Designing an antibody Fv against ribosomal silencing factor RsfS

Our target is the ribosomal silencing factor RsfS: MTLDSRLATVVDAARSKKAFRIRLVDVSQIASFTDTMAFMSGGSDRQNRAIAEAIEDALKLADERPISREGEANGNWVLLDYGNLVVHVMDEETRRHYNLEGLWSTGLELELPAETHPDSEVRS

We start from this Fv, numbered sequentially along each chain: VH: QVQLVQSGAEVKKPGSSVKVSCKASGYTSNIYIISWVRQAPGQGLEWIGGILVALSAANYNAKFQGRVTITVDKSTTTAYMELSSLRSEDTAVYFCAREFPLSSTEPEVVWGQGTTVTVSS VL: DIQMTQSPSSLSASVGDRVTITCKASQSIDDNLAWYQQKPGKAPKFLIYAADNLASGVPDRFSGSGSGTDFTLTISSLQPEDFATYFCQQDDFLSSTFGQGTKLEIK

Computed backbone of the complex, before any changes:
């Protein structure tokens, strides 16, 4: 499935920059502006920007470009809008405080794609 | 240096609609919330709803669901609140407020000056 | 729906008094509680966020405390400019509820 391939690409790129608490939520039945939301965190504004850049670069290889990107200058919340997919890269305090995941909690949480680089745990 | 400037006072008849604007200036990102809050004469604050500007994603107080629509025009950085089927108890000052999610330390809240809506026959 | 109940609805106090206003949530809201000050004819002024953090420019005679369901705003030594109406707010993303307000009047 094309969307599943995009999600795998997003998750793999995020993991390559050590993103954590990655969640995928299908909101197509409860929101009109997108189909899937991806939530993830880095440990700093610089890491959040690096995660977002890695995702953008990986999707660009598949000829996918975002409709918009927001928040890169501050880095506490970077938003990539691909239309039917919205990616949120947030620090943990911002994520907990604003609780976007709670706002769309009636969506369908999706299983993460299996990690494609099994020795990444050994490197850490 | 964020400022919120609201449209002017309105006098409306019962059964009509009102659309209040709230123009934001001085901000470089669309990751913020515009909330709408009203205050009837001599009464407290009542949250109507809000919108995450970057996604045009709105949510409403259940009391107003079905009568209120909150929208945003990103190109002009202007939010709108439209309230329909007006009644005399909708007479109030309507405020917009902007929440800016600062990096974890200090959320900033900026309020518009308020728009008086009077509903009378 | 979360309900926010303030106590008292009004009180009279003198300059220099210590004042305590309480706010009770109908269910746990963790520390997602803000306090506002409002003077007649003006927009509310942001005082406290996350239950106990002072907003920028707020005098240190103001303090907040509490978590879960029970919250308190304290003014340690009232000044003439502190006579106003005070509101608590449950502050959740795109979902909010205000308390009914506490009017603080000069005695």
């Amino acid at each position: 499935m094309t969307l599943d391939s995009r999600l795998a690409t997003v998750v793999d790129a995020a993991r390559s920059k050590k993103a954590f608490r990655i969640r995928l939520v299908d909101v197509s039945q409860i929101a009109s502006f997108t189909d899937t939301m991806a939530f993830m965190s880095g440990g700093s504004d610089r890491q959040n920007r690096a995660i977002a850049e890695a995702i953008e670069d990986a999707l660009k290889l598949a000829d996918e470009r975002p409709i918009s990107r927001e928040g890169e200058a501050n880095g506490n919340w970077v938003l990539l809008d691909y239309g039917n997919l919205v990616v949120h890269v947030m620090d943990e305090e911002t994520r907990r405080h604003y609780n976007l995941e709670g706002l769309w909690s009636t969506g369908l949480e999706l299983e993460l794609p299996a990690e494609t680089h099994p020795d990444s745990e050994v490197r850490s | 240096q964020v400022q919120l400037v609201q449209s002017g006072a309105e006098v409306k008849k019962p059964g009509s609609s009102v659309k209040v604007s709230c123009k934001a200036s001085g901000y470089t990102s669309n990751i913020y919330i515009i909330s709408w809050v009203r205050q009837a004469p001599g009464q407290g604050l009542e949250w109507i709803g809000g919108i995450l500007v970057a996604l045009s994603a709105a949510n409403y107080n259940a009391k107003f669901q079905g009568r209120v629509t909150i929208t945003v025009d990103k190109s002009t950085t202007t939010a709108y609140m439209e309230l329909s089927s007006l009644r005399s108890e909708d007479t109030a000052v309507y405020f917009c407020a902007r929440e800016f999610p600062l990096s974890s330390t200090e959320p900033e809240v900026v309020w518009g000056q308020g728009t008086t809506v009077t509903v009378s026959s | 729906d979360i309900q926010m109940t303030q106590s008292p609805s009004s009180l009279s106090a003198s300059v220099g008094d210590r004042v305590t206003i309480t706010c009770k949530a109908s269910q746990s809201i963790d520390d997602n509680l803000a306090w506002y000050q409002q003077k007649p004819g003006k927009a509310p002024k942001f005082l406290i966020y996350a239950a106990d953090n002072l907003a920028s420019g707020v005098p240190d005679r103001f303090s907040g405390s509490g978590s879960g369901t029970d919250f308190t705003l304290t003014i340690s030594s009232l000044q003439p400019e502190d006579f106003a109406t005070y509101f608590c707010q449950q502050d959740d993303f795109l979902s909010s509820t205000f308390g009914q307000g506490t009017k603080l009047e000069i005695k």

Every structure and outcome we discuss is a computational prediction about the interface, and none is a measurement.

The first trial is VL D31Q. When this edit is modeled, the complex with the target is about as stable as before. The aspartate, in CDR-L1, forms a salt bridge with target R96, while the neutral glutamine finds no lasting partner. That suggests the bridge is worth little, as is often true of charge pairs exposed to water. We keep the starting design.

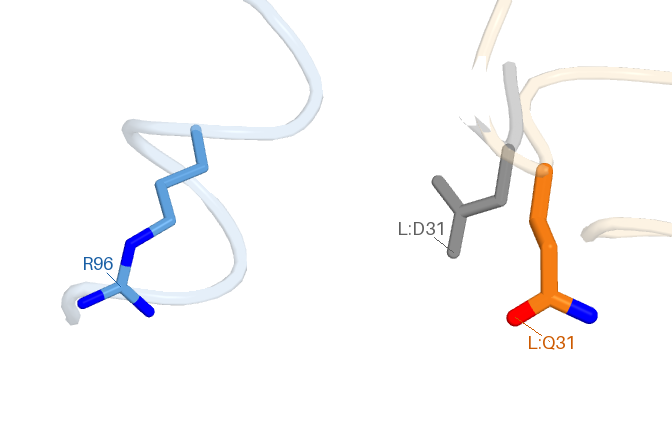
VL D31Q beside target R96, with the old side chain in gray, the new one in orange and the target in blue. In every panel, a dashed line is a polar contact in that particular model; some don't hold up in repeat predictions, and the text doesn't count them.

Next comes VH P101R/S104A, in CDR-H3. When the pair is introduced, predicted binding holds steady. The proline rests against target W77 and Y98, whereas the arginine lies along H97 and Y98 and makes a backbone hydrogen bond to Y98. VH residue 104 only grazes target E93 either way, and VH L102 loses its backbone hydrogen bond to target N76. Gains and losses may cancel, and we carry neither edit forward.

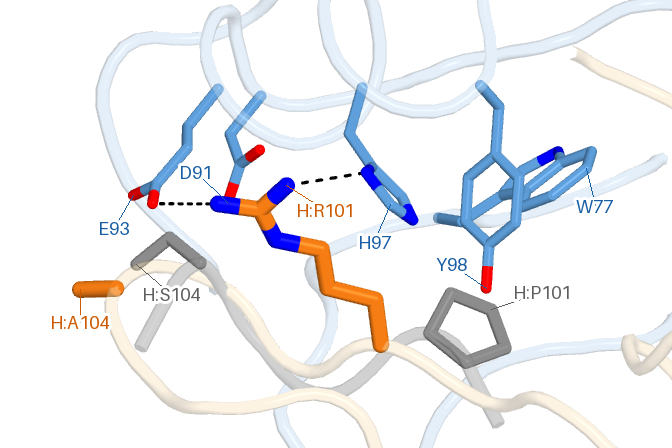
VH P101R/S104A with target W77, D91, E93, H97 and Y98.

Now VH L55Y/L102V: a worse predicted binder. VH L55, in CDR-H2, sits on a hydrophobic patch formed by target F33, L79 and V86, and VH L102 has that backbone bond to target N76. Neither new residue can be placed with confidence. Tyrosine may be too large or polar for the patch, or the branched valine may disturb CDR-H3, but we cannot separate the two.

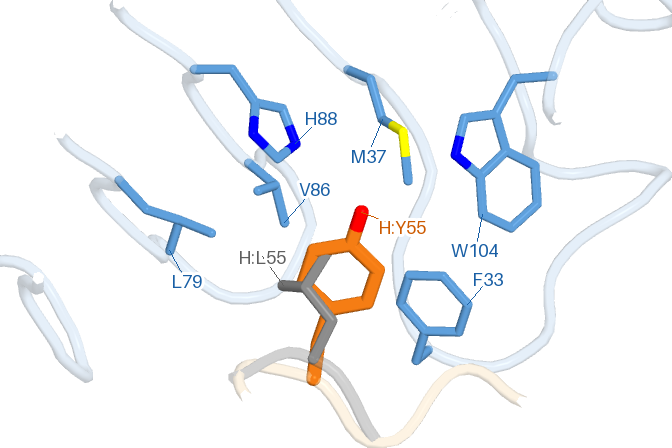
VH L55Y with target F33, M37, L79, V86, H88 and W104.

Variant VH F100Y/P107R, with both edits in CDR-H3, behaves in the model as a greatly improved binder. The phenylalanine only brushes target N74 and Y98; tyrosine keeps the ring, adds a hydroxyl and hydrogen bonds to N74. The proline has no steady contact, whereas the long, positive arginine forms a salt bridge with target E93 and both lies against and hydrogen bonds to H97.

The surroundings shift too. The backbone bond to target N76 passes from VH L102 to VH S103, VL F93 comes off target W77, and VL D31 ends up near the like charge of target E93. The new polar contacts plausibly outweigh these costs, though we cannot credit either edit alone. This becomes the best design so far, and we build on it.

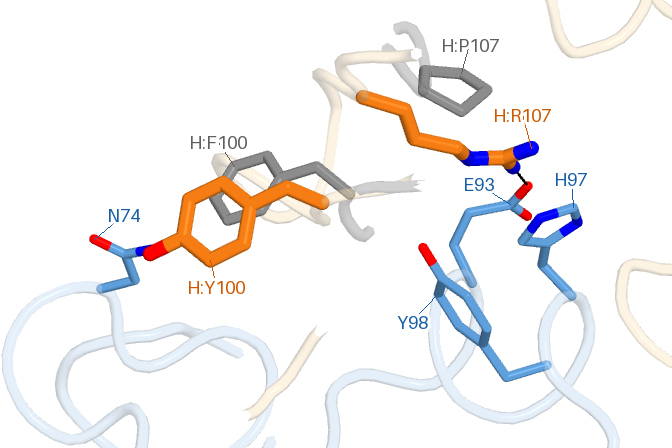
VH F100Y/P107R with target N74, E93, H97 and Y98.

The predicted outcome of VH S104R is a less stable complex. This CDR-H3 serine lies at the fringe of target N76, D91, E93 and T94. With acidic residues nearby, you might expect arginine to find a salt bridge, but it only skims the same group, plus G43. Perhaps it adds bulk with nothing in return. The serine stays.

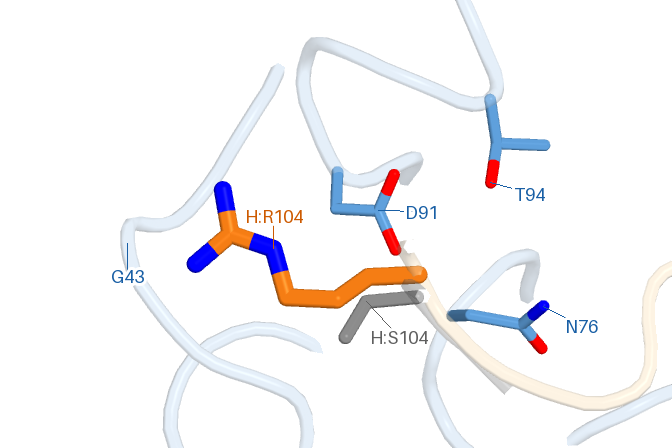
VH S104R with target G43, N76, D91 and T94.

In silico, the affinity of the VH I31Y variant falls far below that of the best design so far. The isoleucine, in CDR-H1, nestles against target E70, W77 and L79. The tyrosine has no reliable modeled position, so we can only infer that a long ring with a polar tip fits poorly where a compact aliphatic side chain sits. We keep the isoleucine.

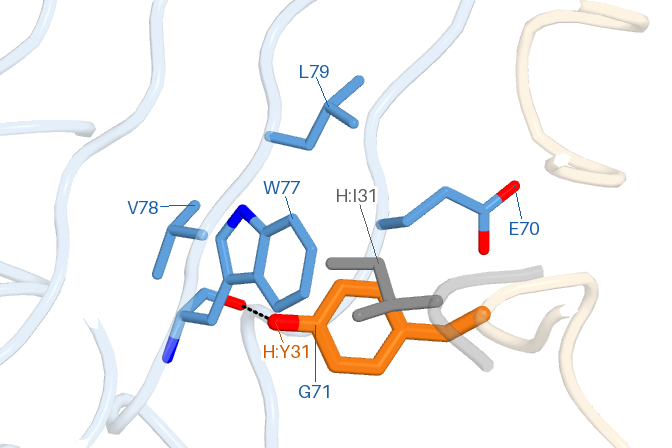
VH I31Y with target E70, G71, W77, V78 and L79.

When VH S104A is modeled on its own, the complex is destabilized. Alanine makes the same glancing contacts as serine, with target N76, D91, E93 and T94, so the contacts do not explain the result. Since a larger and a smaller replacement both lose ground in this background, serine may help the loop hold its shape, and we leave it in place.

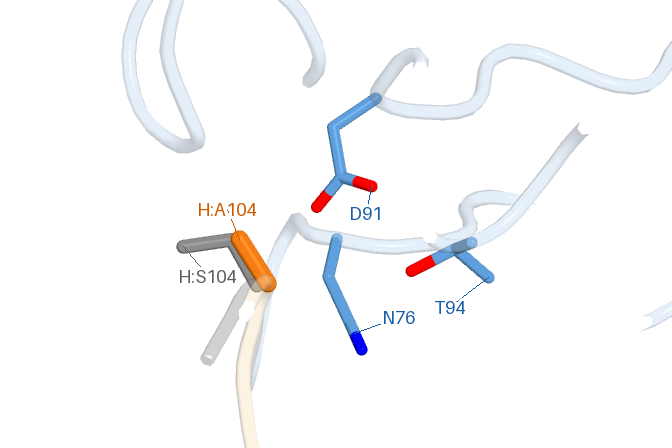
VH S104A with target N76, D91 and T94.

When VL N53R is introduced into the best design so far, predicted binding improves. The asparagine, in CDR-L2, has no steady contact with the target. Arginine reaches target E93 and forms a salt bridge, and the close approach between E93 and VL D31 disappears. The likely benefit is that this acidic helix residue now faces an opposite charge in place of a like one. We carry the edit forward.

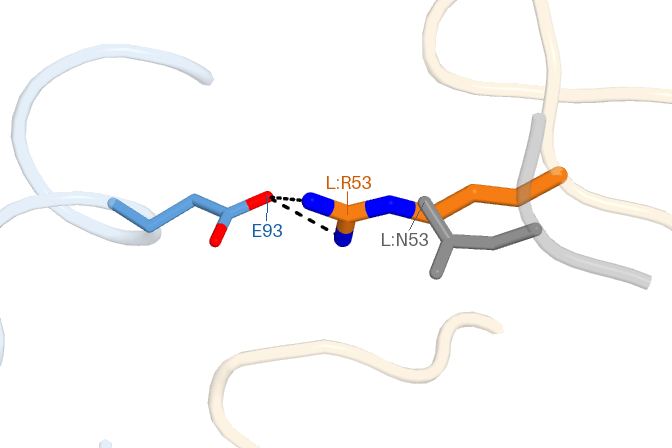
VL N53R with target E93.

Back in CDR-H3, VH P101W: a far worse binder by prediction. In the current design, the proline makes a backbone hydrogen bond to target N76 and leans on Y98. Tryptophan spreads across target E93, T94 and Y98, but the bond to N76 goes. Its neighbors suffer too, as VH E99 loses its hydrogen bond and packing with target Y98, and VH Y100 loses its bond to target N74. Arginine is tolerated here in the earlier paired trial, so size alone may not be the problem; the broad, rigid ring probably displaces the loop. We keep the proline.

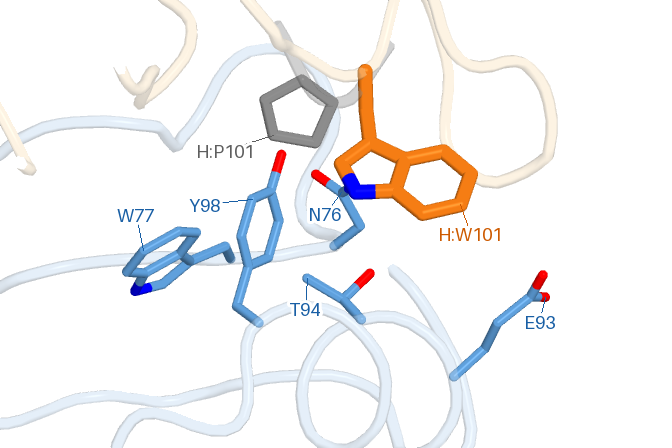
VH P101W with target N76, W77, E93, T94 and Y98.

Variant VH I31K/R107P behaves in the model as a severely compromised binder. It puts a charge where the isoleucine meets target E70, W77 and L79, and it removes the arginine, which in this design rests on target H97 and hydrogen bonds to it. Neither replacement can be positioned reliably. Either edit could be costly, given the earlier trials at these positions, but we cannot divide the blame. We take neither.

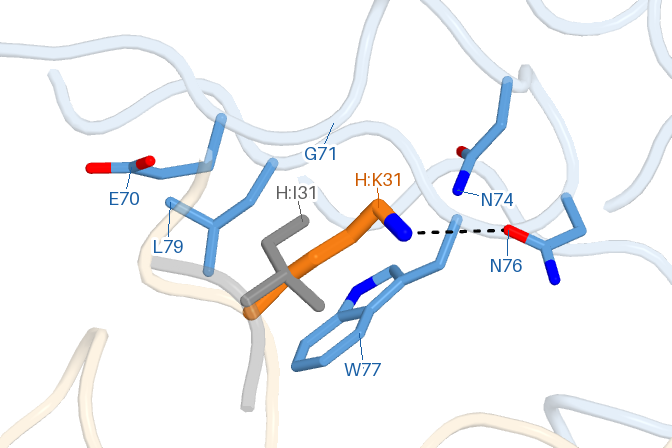
VH I31K with target E70, G71, N74, N76, W77 and L79.

The computed outcome of VH A54T/A57S, in CDR-H2, is a strongly destabilized complex. Threonine presses against target E70 and L79, which VH A54 hardly reaches. VH A57 sits against target F33 and W104, whereas serine keeps only a faint touch on W104. Elsewhere, VL F93 gains contact with target L103, and VL L94 with target G102, so added contacts do not guarantee a better design. A hydroxyl may be unwelcome beside the aromatic rings, or the threonine may crowd its site. Both alanines stay.

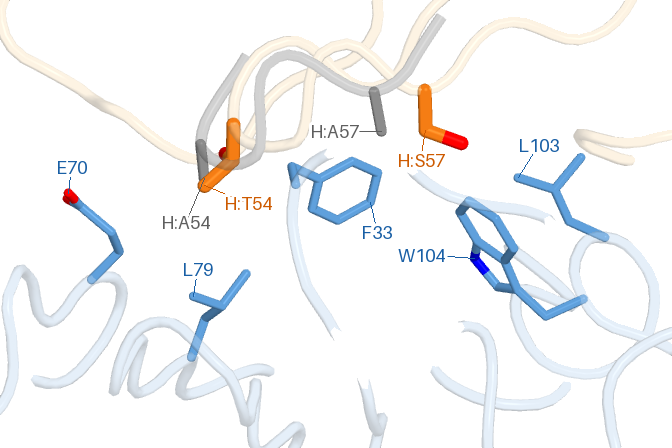
VH A54T/A57S with target F33, E70, L79, L103 and W104.

In silico, the affinity of the VH L52T/E99D variant declines relative to the best design so far. The CDR-H2 leucine touches target W77 and L100, and the smaller threonine reaches only W77. In CDR-H3, aspartate preserves the glutamate's hydrogen bonds to target H97 and Y98 and its packing against Y98. VH P101 gains packing with target N76 and T94, and VL L94 with target G102. Reduced hydrophobic contact is a plausible cause, although the shorter acid may contribute. We set the pair aside.

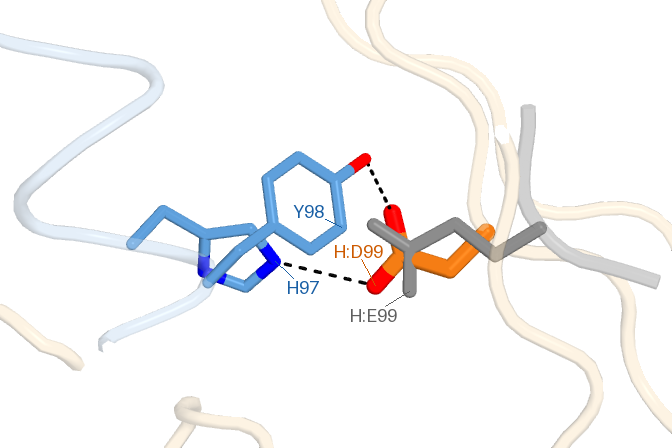
VH E99D with target H97 and Y98.

When VL D92N is modeled, the complex is stabilized. The aspartate, in CDR-L3, only skirts target H97, Y98 and N99. Asparagine hydrogen bonds to the backbone of H97 and Y98 and settles against Y98. The two side chains are nearly the same size, but an amide can donate hydrogen bonds to backbone carbonyls and a carboxylate cannot, which probably explains the gain. This edit joins the best design so far.

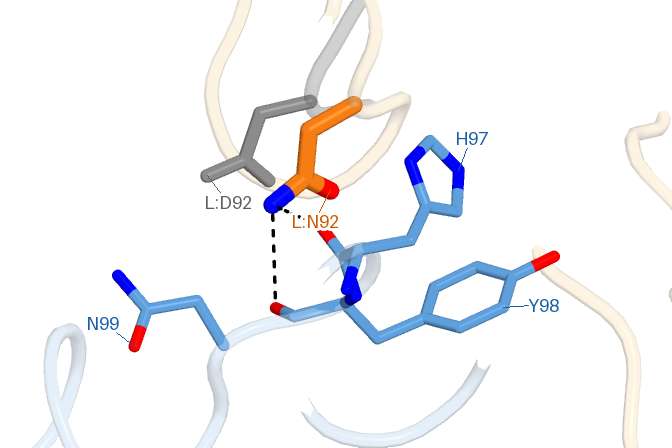
VL D92N with target H97, Y98 and N99.

When VH L52F is introduced into that design, predicted binding declines. Leucine here contacts target W77, and phenylalanine contacts both W77 and L79. The extra contact does not explain a loss, though the flat ring may fit less comfortably. Together with the threonine variant, this hints that the site suits a medium aliphatic side chain. We keep the leucine.

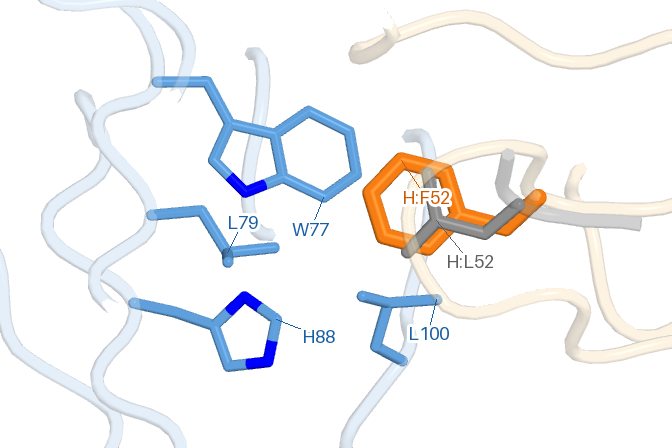
VH L52F with target W77, L79, H88 and L100.

Over in CDR-H1, VH N30H: a weaker predicted binder. Histidine engages target E70 just as asparagine does, through packing and through backbone and side-chain hydrogen bonds. The visible difference lies elsewhere, with VL N92 no longer resting against target Y98. That might reflect a small shift of the whole Fv, but the local contacts offer no explanation. The asparagine stays.

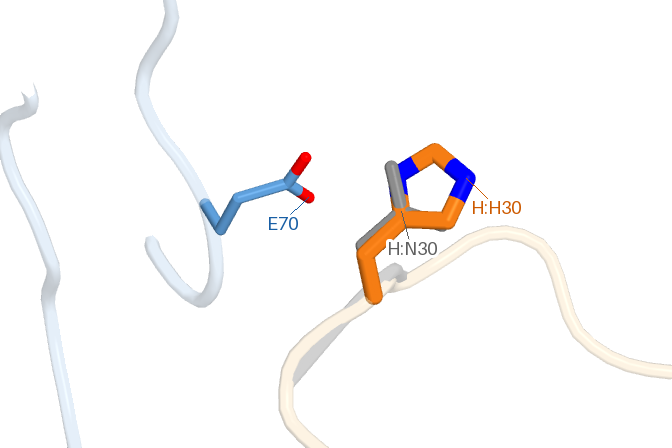
VH N30H with target E70.

That brings us to the best design overall, which carries VH F100Y/P107R and VL N53R/D92N. Its interface is modeled with confidence, and it is predicted to bind far better than the start.

Here is its sequence: VH: QVQLVQSGAEVKKPGSSVKVSCKASGYTSNIYIISWVRQAPGQGLEWIGGILVALSAANYNAKFQGRVTITVDKSTTTAYMELSSLRSEDTAVYFCAREYPLSSTEREVVWGQGTTVTVSS VL: DIQMTQSPSSLSASVGDRVTITCKASQSIDDNLAWYQQKPGKAPKFLIYAADRLASGVPDRFSGSGSGTDFTLTISSLQPEDFATYFCQQDNFLSSTFGQGTKLEIK

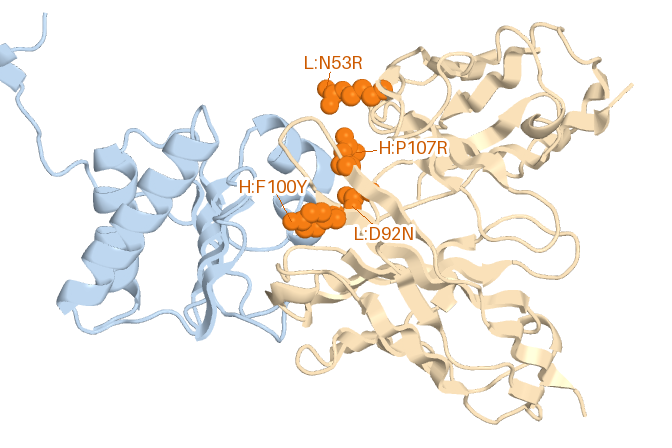
The whole final complex, with the target in pale blue, the binder in pale orange and the side chains of VH F100Y/P107R and VL N53R/D92N as orange spheres.

So what does this target want from a binder? On the hydrophobic surface around target F33, W77, L79, V86 and W104, the predictions favor aliphatic side chains of modest size: isoleucine at VH 31, leucine at VH 52 and 55, and alanine at VH 54 and 57. Beside that surface, they prefer asparagine to histidine at VH 30, facing target E70.

Around the target helix bearing E93, H97 and Y98, they favor well-placed polar partners: arginine at VL 53 for the charge of E93, an amide at VL 92 for the backbone of H97 and Y98, and VH E99 and R107 for H97. VH R107 is supported only jointly with VH Y100, which bonds to target N74, while VH P101 and S103 hold target N76 through backbone hydrogen bonds.

The predictions disfavor aromatic rings at VH 31 and 52, tryptophan at VH 101, and arginine or alanine in place of VH S104. Paired edits also caution against making the hydrophobic positions polar. The favored designs leave that packing alone and add hydrogen bonds or complementary charge from positions that previously made little contact.